# A nanobody against the helices and strand of a DUF5659 protein

The site poses a two-part chemical problem. Its helices present aromatic and aliphatic side chains that call for nonpolar cover, while a neighboring loop and short strand present backbone groups that need hydrogen-bond partners once water is displaced. The target is a DUF5659 domain-containing protein from Candidatus Kaiserbacteria bacterium CG17_big_fil_post_rev_8_21_14_2_50_51_7, and the binder is a nanobody. All structures and effects on binding described here come from prediction, with no laboratory test behind them.

Target sequence: MTTDLTIKDIYFCSALLTMGAELDSVDRRDPQHIRFKFKGGDELKEIESEWINGTLTGSLSDYAESIRKIKSLIHARE

Starting nanobody: QVQLVESGGGLVQAGGSLRLSCVVSGSSIDDYMVGWYRQAPGKQRELVAAIIAGRLNLYVDSVKGRFTISKDNAKKTVYLQMNSLKPEDTADYFCNLLDLLSDSLNVWGQGTQVTVSS

Predicted structure:
Amino acid sequence: MTTDLTIKDIYFCSALLTMGAELDSVDRRDPQHIRFKFKGGDELKEIESEWINGTLTGSLSDYAESIRKIKSLIHARE
Amino acid sequence: QVQLVESGGGLVQAGGSLRLSCVVSGSSIDDYMVGWYRQAPGKQRELVAAIIAGRLNLYVDSVKGRFTISKDNAKKTVYLQMNSLKPEDTADYFCNLLDLLSDSLNVWGQGTQVTVSS
């Protein structure tokens, strides 16, 4: 059973992708507050804790790909 | 008015360490990307480490394990601890504050020189 995590923080959404989290869906019902739903329970809790504490680390190249993907999903209107 | 001032550069022998500081005034260091770039003579400026939104620490492969980015919110300062320095790390090091999402903010410091002698 997957636990969804709904995120609107673009920097954090990109961080989740960089850490290997799986995107479930994108909610565009409010185009000014696009929300990203991620699969994964306990793994996402650990990533979120490290994000909050500022201890999360990763590859610059992986993050560049992740943020490009998130930006593309934001601009994929309609 | 946003300003970035780097410090901590200098001459060091290979294998040595330096800590660079970037003091950010006029903006929060937790809202955007703060990146450390370097530029060797005749080369393009390259990003080597960054902290995203004050929470995610990112490195290129060539410095991972040797360089550590960190921050001190009370001092509005972002640090780059550089260990196990190599002559290839010789460059001008620049701090940058960048809004990755909108490009509405892109501010550079004046740089600090790091020279690693063999």

Residues are numbered sequentially along each chain, without an antibody numbering scheme. At the start, the binder's CDR2 loop runs along target residues 54 to 60 and reaches the helices, while CDR3 lies against target Ile10 and Tyr11. Each variant is made from the current lead, the best design so far, and compared with it.

## CDR2 and the surroundings of target Tyr11

The first variant changes alanine 53 to methionine and tyrosine 59 to asparagine, both in CDR2, and computed binding goes down sharply. In the lead, Ala53 sits against target Tyr11 and Trp51, and the backbone of Tyr59 hydrogen-bonds to that of target Gly58 and Leu60. The variant has no reliable placement on the target. Methionine could crowd the aromatic rings, or asparagine could unsettle the pairing, but the effects cannot be separated.

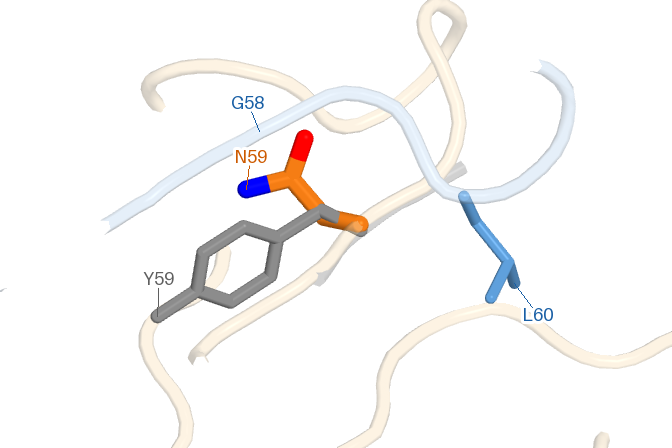
Binder tyrosine 59 to asparagine near target Gly58 and Leu60, with the old side chain gray, the new one orange and target residues blue. These views use one predicted model apiece and draw its polar contacts as dashes; the text goes by what most predictions agree on, which may be fewer bonds.

Changing aspartate 99 to methionine in CDR3 gives a poorer predicted binder. Both side chains only graze target Tyr11, so the contacts do not explain the decline. The aspartate may help shape its own loop.

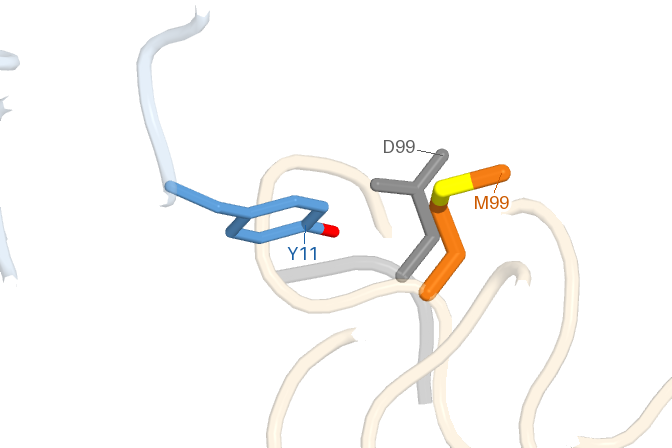
Binder aspartate 99 to methionine, beside target Tyr11.

With aspartate 99 to tyrosine, predicted affinity falls steeply. The ring reaches target Ile7, replacing the faint contact with Tyr11. A new hydrophobic contact is thus no guarantee of progress, and this result too would fit a structural role for the small, charged aspartate.

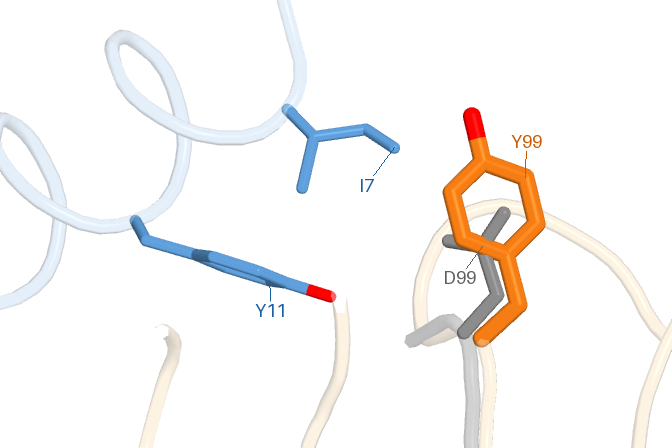
Binder aspartate 99 to tyrosine, with target Ile7 and Tyr11.

Isoleucine 52 to methionine, in CDR2, is inferior by the score. Either residue lies against target Tyr11 and Tyr63, but in the variant binder Leu100 loses both its packing and its backbone hydrogen bond with Tyr11. The longer, unbranched chain may disturb the way the two loops share that ring.

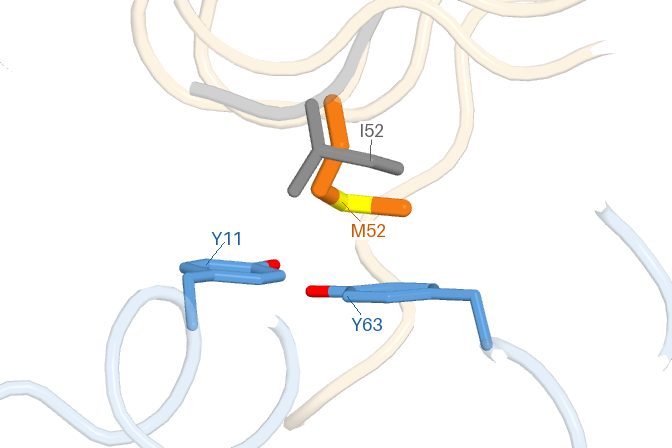
Binder isoleucine 52 to methionine, with target Tyr11 and Tyr63.

When leucine 56 goes to methionine in CDR2, the modelled interface improves. The leucine touches target Ala15, Trp51, Leu56, Thr57 and Tyr63. Methionine gives up Thr57 but extends to Thr18 and Met19 on the helix. Filling more of this largely nonpolar pocket apparently outweighs the loss of hydrogen bonds from the side chain of binder Asn57 to the backbone of target Gly54 and Leu56. This variant becomes the current lead.

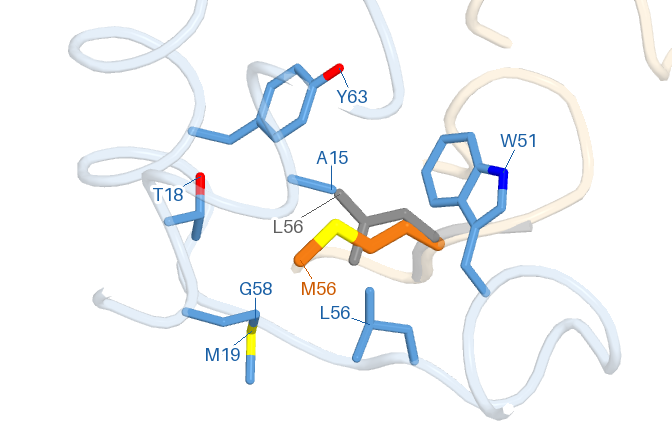
Binder leucine 56 to methionine, among target Ala15, Thr18, Met19, Trp51, Leu56 and Tyr63.

## The flanks of the site, at target Tyr11 and Trp51

Tyrosine 32 to lysine, in CDR1, makes a much poorer predicted binder. Neither side chain does more than brush target Tyr11. The backbone of binder Asp31 gains a hydrogen bond to that residue, while binder Tyr59 loses its backbone bond to target Leu60. These scattered changes suggest that the nanobody shifts, perhaps because the aromatic ring supports the arrangement of its loops.

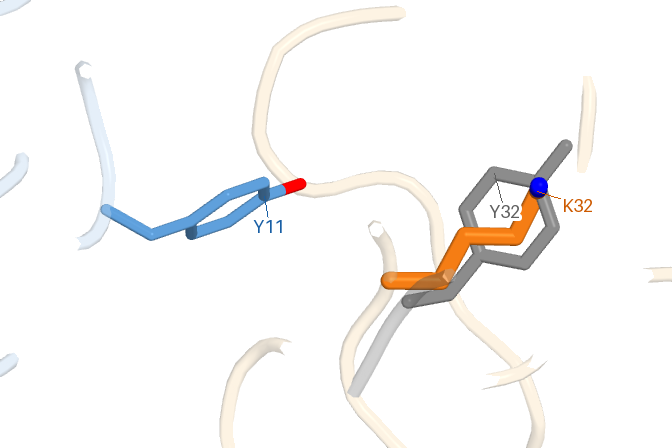
Binder tyrosine 32 to lysine, near target Tyr11.

On changing arginine 55 to tyrosine in CDR2, computed binding drops a long way. The arginine lies against target Trp51 and Ile52 and hydrogen-bonds to the Ile52 backbone. With tyrosine, the complex cannot be modelled with confidence. Arginine combines a long, flexible stem with hydrogen-bond donors at its tip, a combination that a rigid ring probably cannot reproduce here.

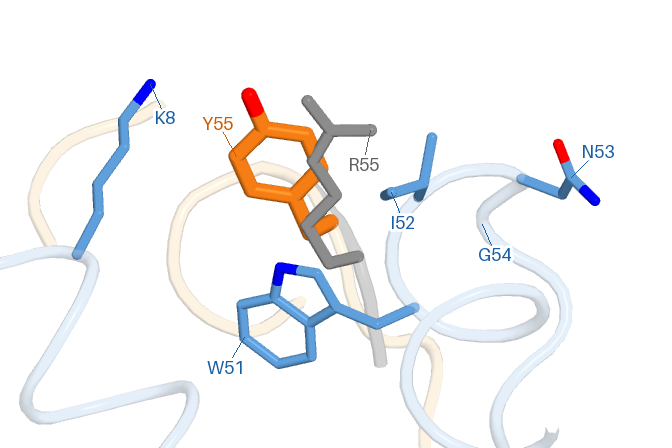
Binder arginine 55 to tyrosine, with target Trp51, Ile52 and their neighbors.

## CDR3 and the helix bearing target Tyr63

Isoleucine 52 to valine comes together with leucine 100 to glutamate, and predicted affinity rises. Valine keeps the contacts with target Tyr11 and Tyr63. Glutamate retains the leucine's packing against target Tyr11 and Ile67 and its backbone hydrogen bonds to Tyr11 and Lys71, and it now touches and hydrogen-bonds to Tyr63. Binder Asn57 also recovers its bond to target Gly54. A carboxylate is a good partner for a tyrosine hydroxyl, but neither substitution is tested alone, so the gain belongs to the pair. Both are carried forward.

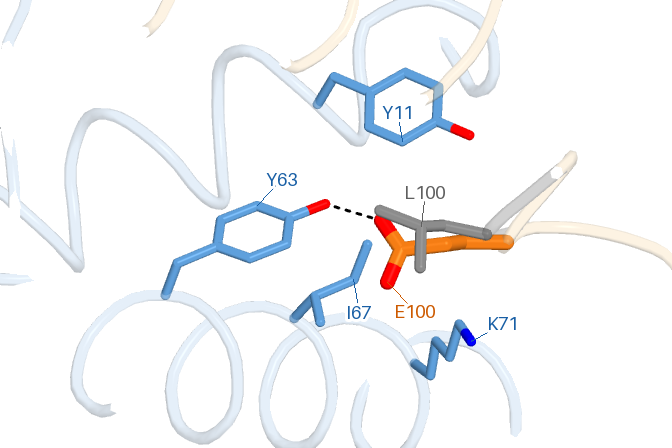
Binder leucine 100 to glutamate, with target Tyr11, Tyr63, Ile67 and Lys71.

Leucine 101 to phenylalanine leaves computed binding about level. The leucine meets target Ile10 and Tyr11, and the ring additionally reaches Ile67, Ile70, Lys71 and Ile74. Elsewhere, binder Met33 gains contact with target Tyr63, while binder Arg55 and Asp99 gain hydrogen bonds to the target's Trp51 backbone and Tyr11, respectively. Why these additions bring no benefit is unclear. The lead keeps its leucine.

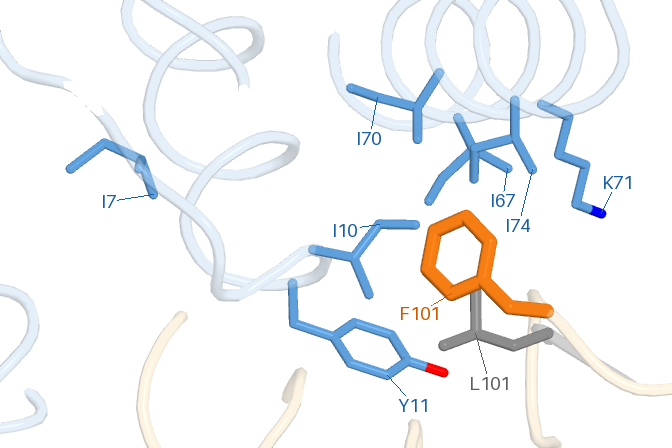
Binder leucine 101 to phenylalanine, among target Ile10, Tyr11, Ile67, Ile70, Lys71 and Ile74.

## The target strand and the adjoining nonpolar surface

With tyrosine 59 to proline, the modelled interface deteriorates severely. In the current lead, Tyr59 rests against target Thr57 and pairs through its backbone with Gly58 and Leu60. The variant yields no trustworthy pose. Proline has no amide hydrogen to donate and restricts the backbone, which likely prevents that pairing.

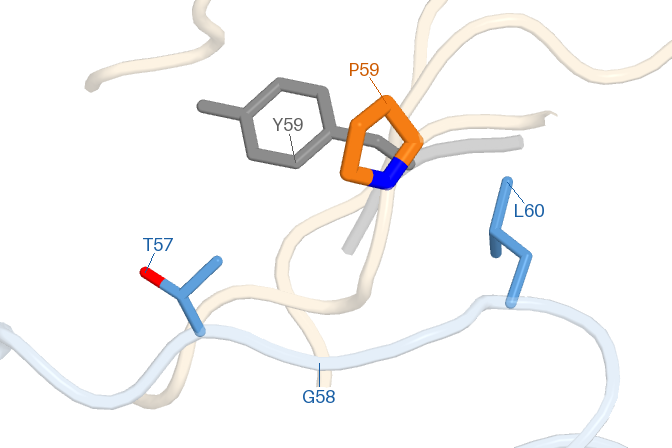
Binder tyrosine 59 to proline, laid onto the earlier design's pose beside target Thr57, Gly58 and Leu60.

Methionine 56 to phenylalanine is superior by the score. In the current lead, the methionine contacts target Ala15, Thr18, Trp51 and Leu56. Phenylalanine holds these and adds Met19, Thr57, Gly58 and Tyr63, bridging the helices and the strand. A broad, rigid ring seems to fill this aromatic-lined pocket more completely than either flexible chain before it. Phe56 enters the lead.

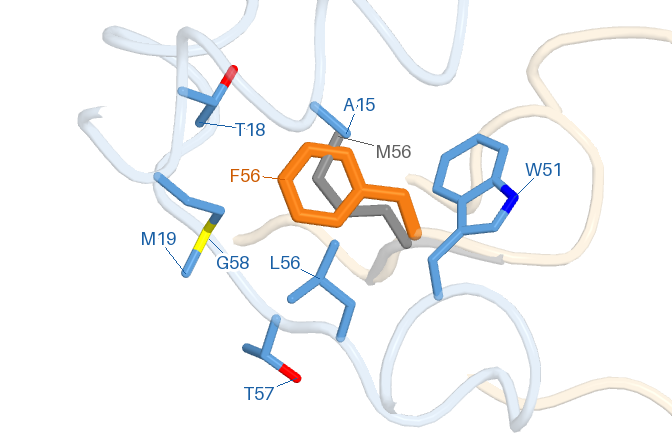
Binder methionine 56 to phenylalanine, among target Ala15, Thr18, Met19, Trp51, Leu56, Thr57 and Gly58.

Leucine 101 to isoleucine leaves predicted affinity essentially unchanged. The leucine now touches only target Ile10, and isoleucine adds Tyr11. Together with the phenylalanine result, this suggests a position that accepts several hydrophobic shapes without rewarding extra contact. Leucine stays.

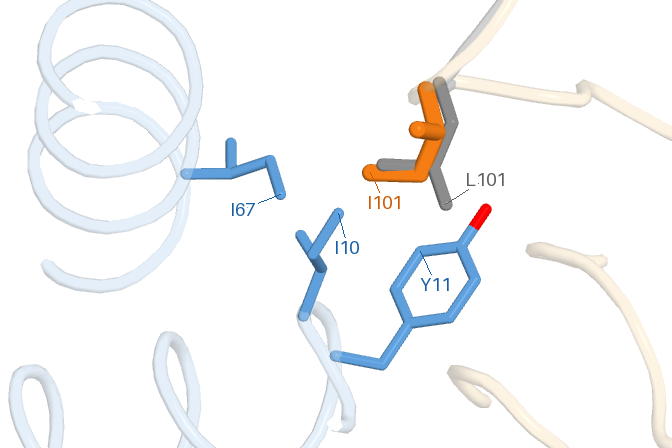
Binder leucine 101 to isoleucine, with target Ile10, Tyr11 and Ile67.

## CDR2 from target Trp51 to Leu60

After alanine 53 to proline, computed binding goes down drastically. The alanine's methyl group fits against target Tyr11 and Trp51, whereas the proline variant cannot be placed reliably. Its ring may crowd these residues or distort the loop. The earlier methionine variant is consistent with limited room here, though it carried another substitution.

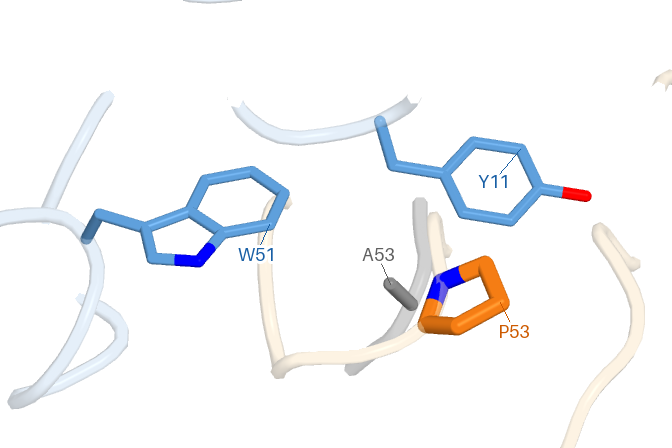
Binder alanine 53 to proline, with target Tyr11 and Trp51.

Combining valine 52 to isoleucine with leucine 58 to tyrosine gives a far poorer predicted binder. In the lead, Val52 meets target Tyr11 and Tyr63, and Leu58 lies over target Gly58, Leu60 and Tyr63. The variant's position on the target is uncertain. Earlier leads accommodated Ile52, which casts suspicion on the bulky tyrosine, but isoleucine could also fit less well in the present surroundings.

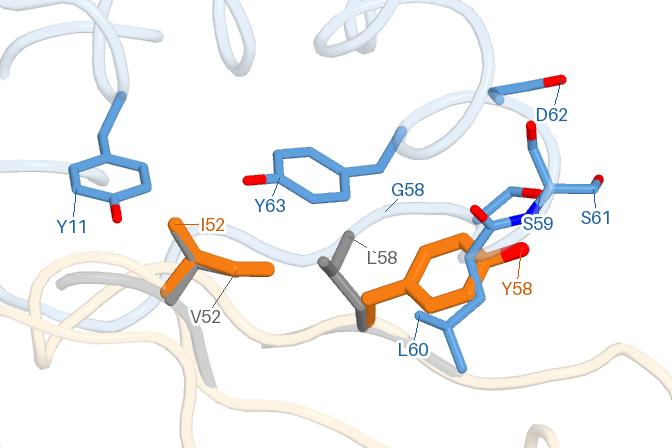
Binder leucine 58 to tyrosine and valine 52 to isoleucine, laid onto the earlier design's pose near target Tyr11, Gly58, Leu60 and Tyr63.

Leucine 58 to threonine, paired with aspartate 99 to glutamate, sends predicted affinity sharply down. No dependable complex emerges. The shorter, polar threonine would probably cover target Gly58, Leu60 and Tyr63 less well than leucine. However, although Asp99 only skims target Tyr11, its earlier replacements were costly, so either substitution could be responsible.

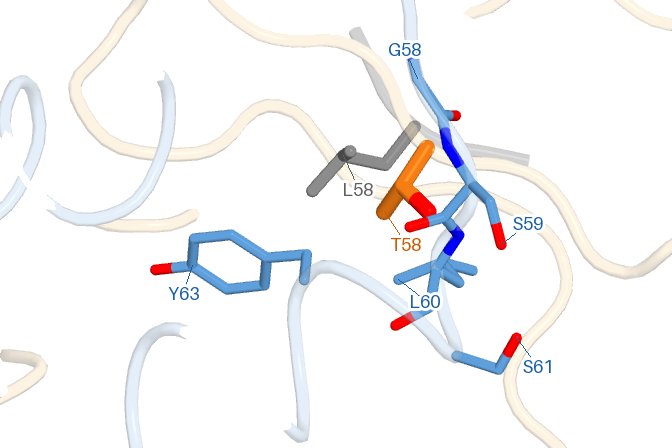
Binder leucine 58 to threonine, laid onto the earlier design's pose near target Gly58, Leu60 and Tyr63.

Tyrosine 59 to histidine is inferior by the score. Histidine preserves the backbone pairing with target Gly58 and Leu60 and adds a side-chain hydrogen bond to the Gly58 backbone, but the contact with Thr57 disappears. The new bond apparently does not make up for the larger ring's packing.

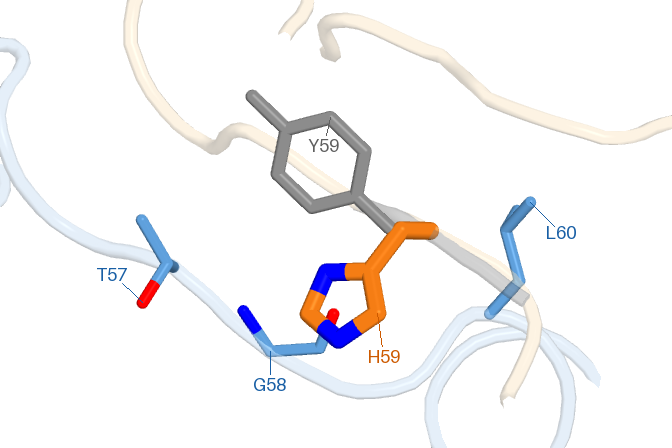
Binder tyrosine 59 to histidine, with target Thr57, Gly58 and Leu60.

When valine 52 to threonine accompanies tyrosine 59 to asparagine, the modelled interface deteriorates greatly, and no pose is convincing. Threonine would put a hydroxyl where valine offers a methyl to target Tyr11 and Tyr63. Asparagine removes the ring that rests on target Thr57 beside the paired backbone. Both variants containing Asn59 fare very poorly, but neither isolates it.

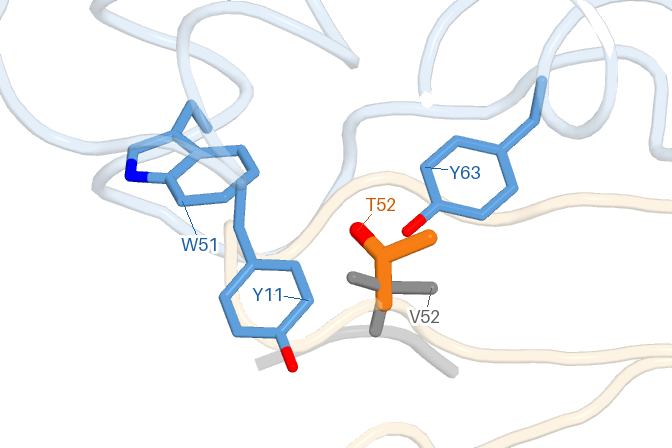
Binder valine 52 to threonine, laid onto the earlier design's pose near target Tyr11, Trp51 and Tyr63.

With tyrosine 59 to lysine, computed binding goes down heavily. The Thr57 contact and the backbone bonds to target Gly58 and Leu60 give way to glancing contacts with Gly58, Ser59 and Leu60. Lysine's backbone can form the same bonds in principle, so the side chain seems to matter for holding the strands together. Of the replacements tried here, only aromatic histidine retains the pairing.

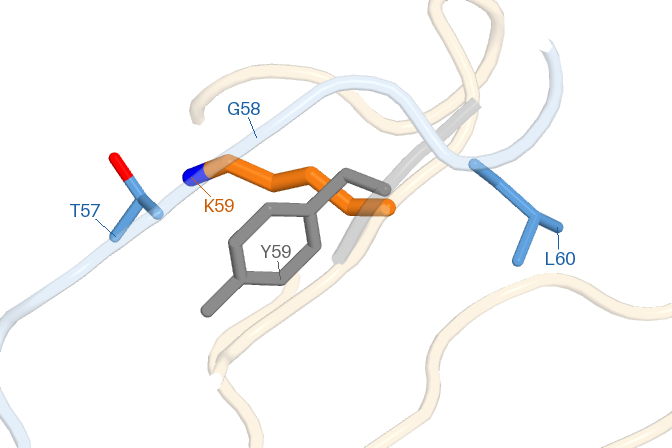
Binder tyrosine 59 to lysine, with target Thr57, Gly58 and Leu60.

## What this target wants from a binder

The best design overall differs from the start by isoleucine 52 to valine, leucine 56 to phenylalanine and leucine 100 to glutamate. It is a much better predicted binder, and its interface is modelled with confidence.

Final nanobody: QVQLVESGGGLVQAGGSLRLSCVVSGSSIDDYMVGWYRQAPGKQRELVAAIVAGRFNLYVDSVKGRFTISKDNAKKTVYLQMNSLKPEDTADYFCNLLDELSDSLNVWGQGTQVTVSS

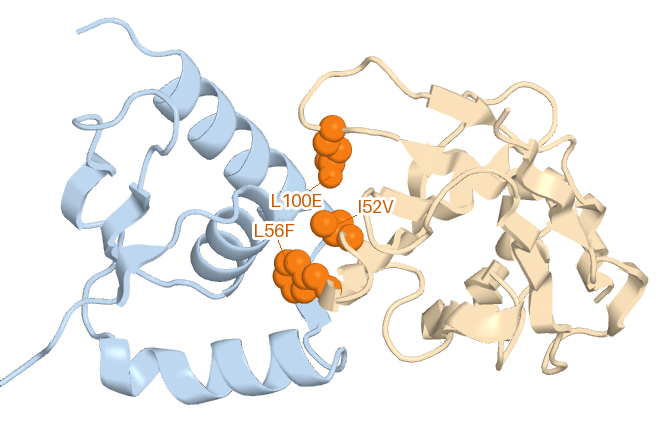
The whole final complex, with the target pale blue, the binder pale orange and side chains that differ from the start as orange spheres.

The predictions favor an interface carried mainly by CDR2. Binder position 56 does best with a large hydrophobic side chain in the pocket around target Ala15, Thr18, Met19, Trp51 and Tyr63, with phenylalanine ahead of methionine and leucine. Alongside it, binder Asn57 and Tyr59 pair with the backbone of target Leu56, Gly58 and Leu60, and tyrosine is the preferred side chain at 59. Binder Leu58 and framework residues Leu47 and Val60 provide nonpolar cover for target Leu60.

Around target Tyr11 and Trp51, the predictions favor a branched aliphatic residue at binder position 52, a small alanine at 53 and arginine at 55. In CDR3, Glu100 supplies a hydrogen bond to target Tyr63, although its benefit is seen only together with Val52. Position 101 accepts leucine, isoleucine or phenylalanine about equally.

The changes to avoid, on this computed evidence, are proline at binder position 53 or 59, methionine at 52, tyrosine at 55, and histidine or especially lysine at 59. Binder Tyr32 and Asp99 are also best retained, since replacing them lowers predicted affinity even though they hardly meet the target.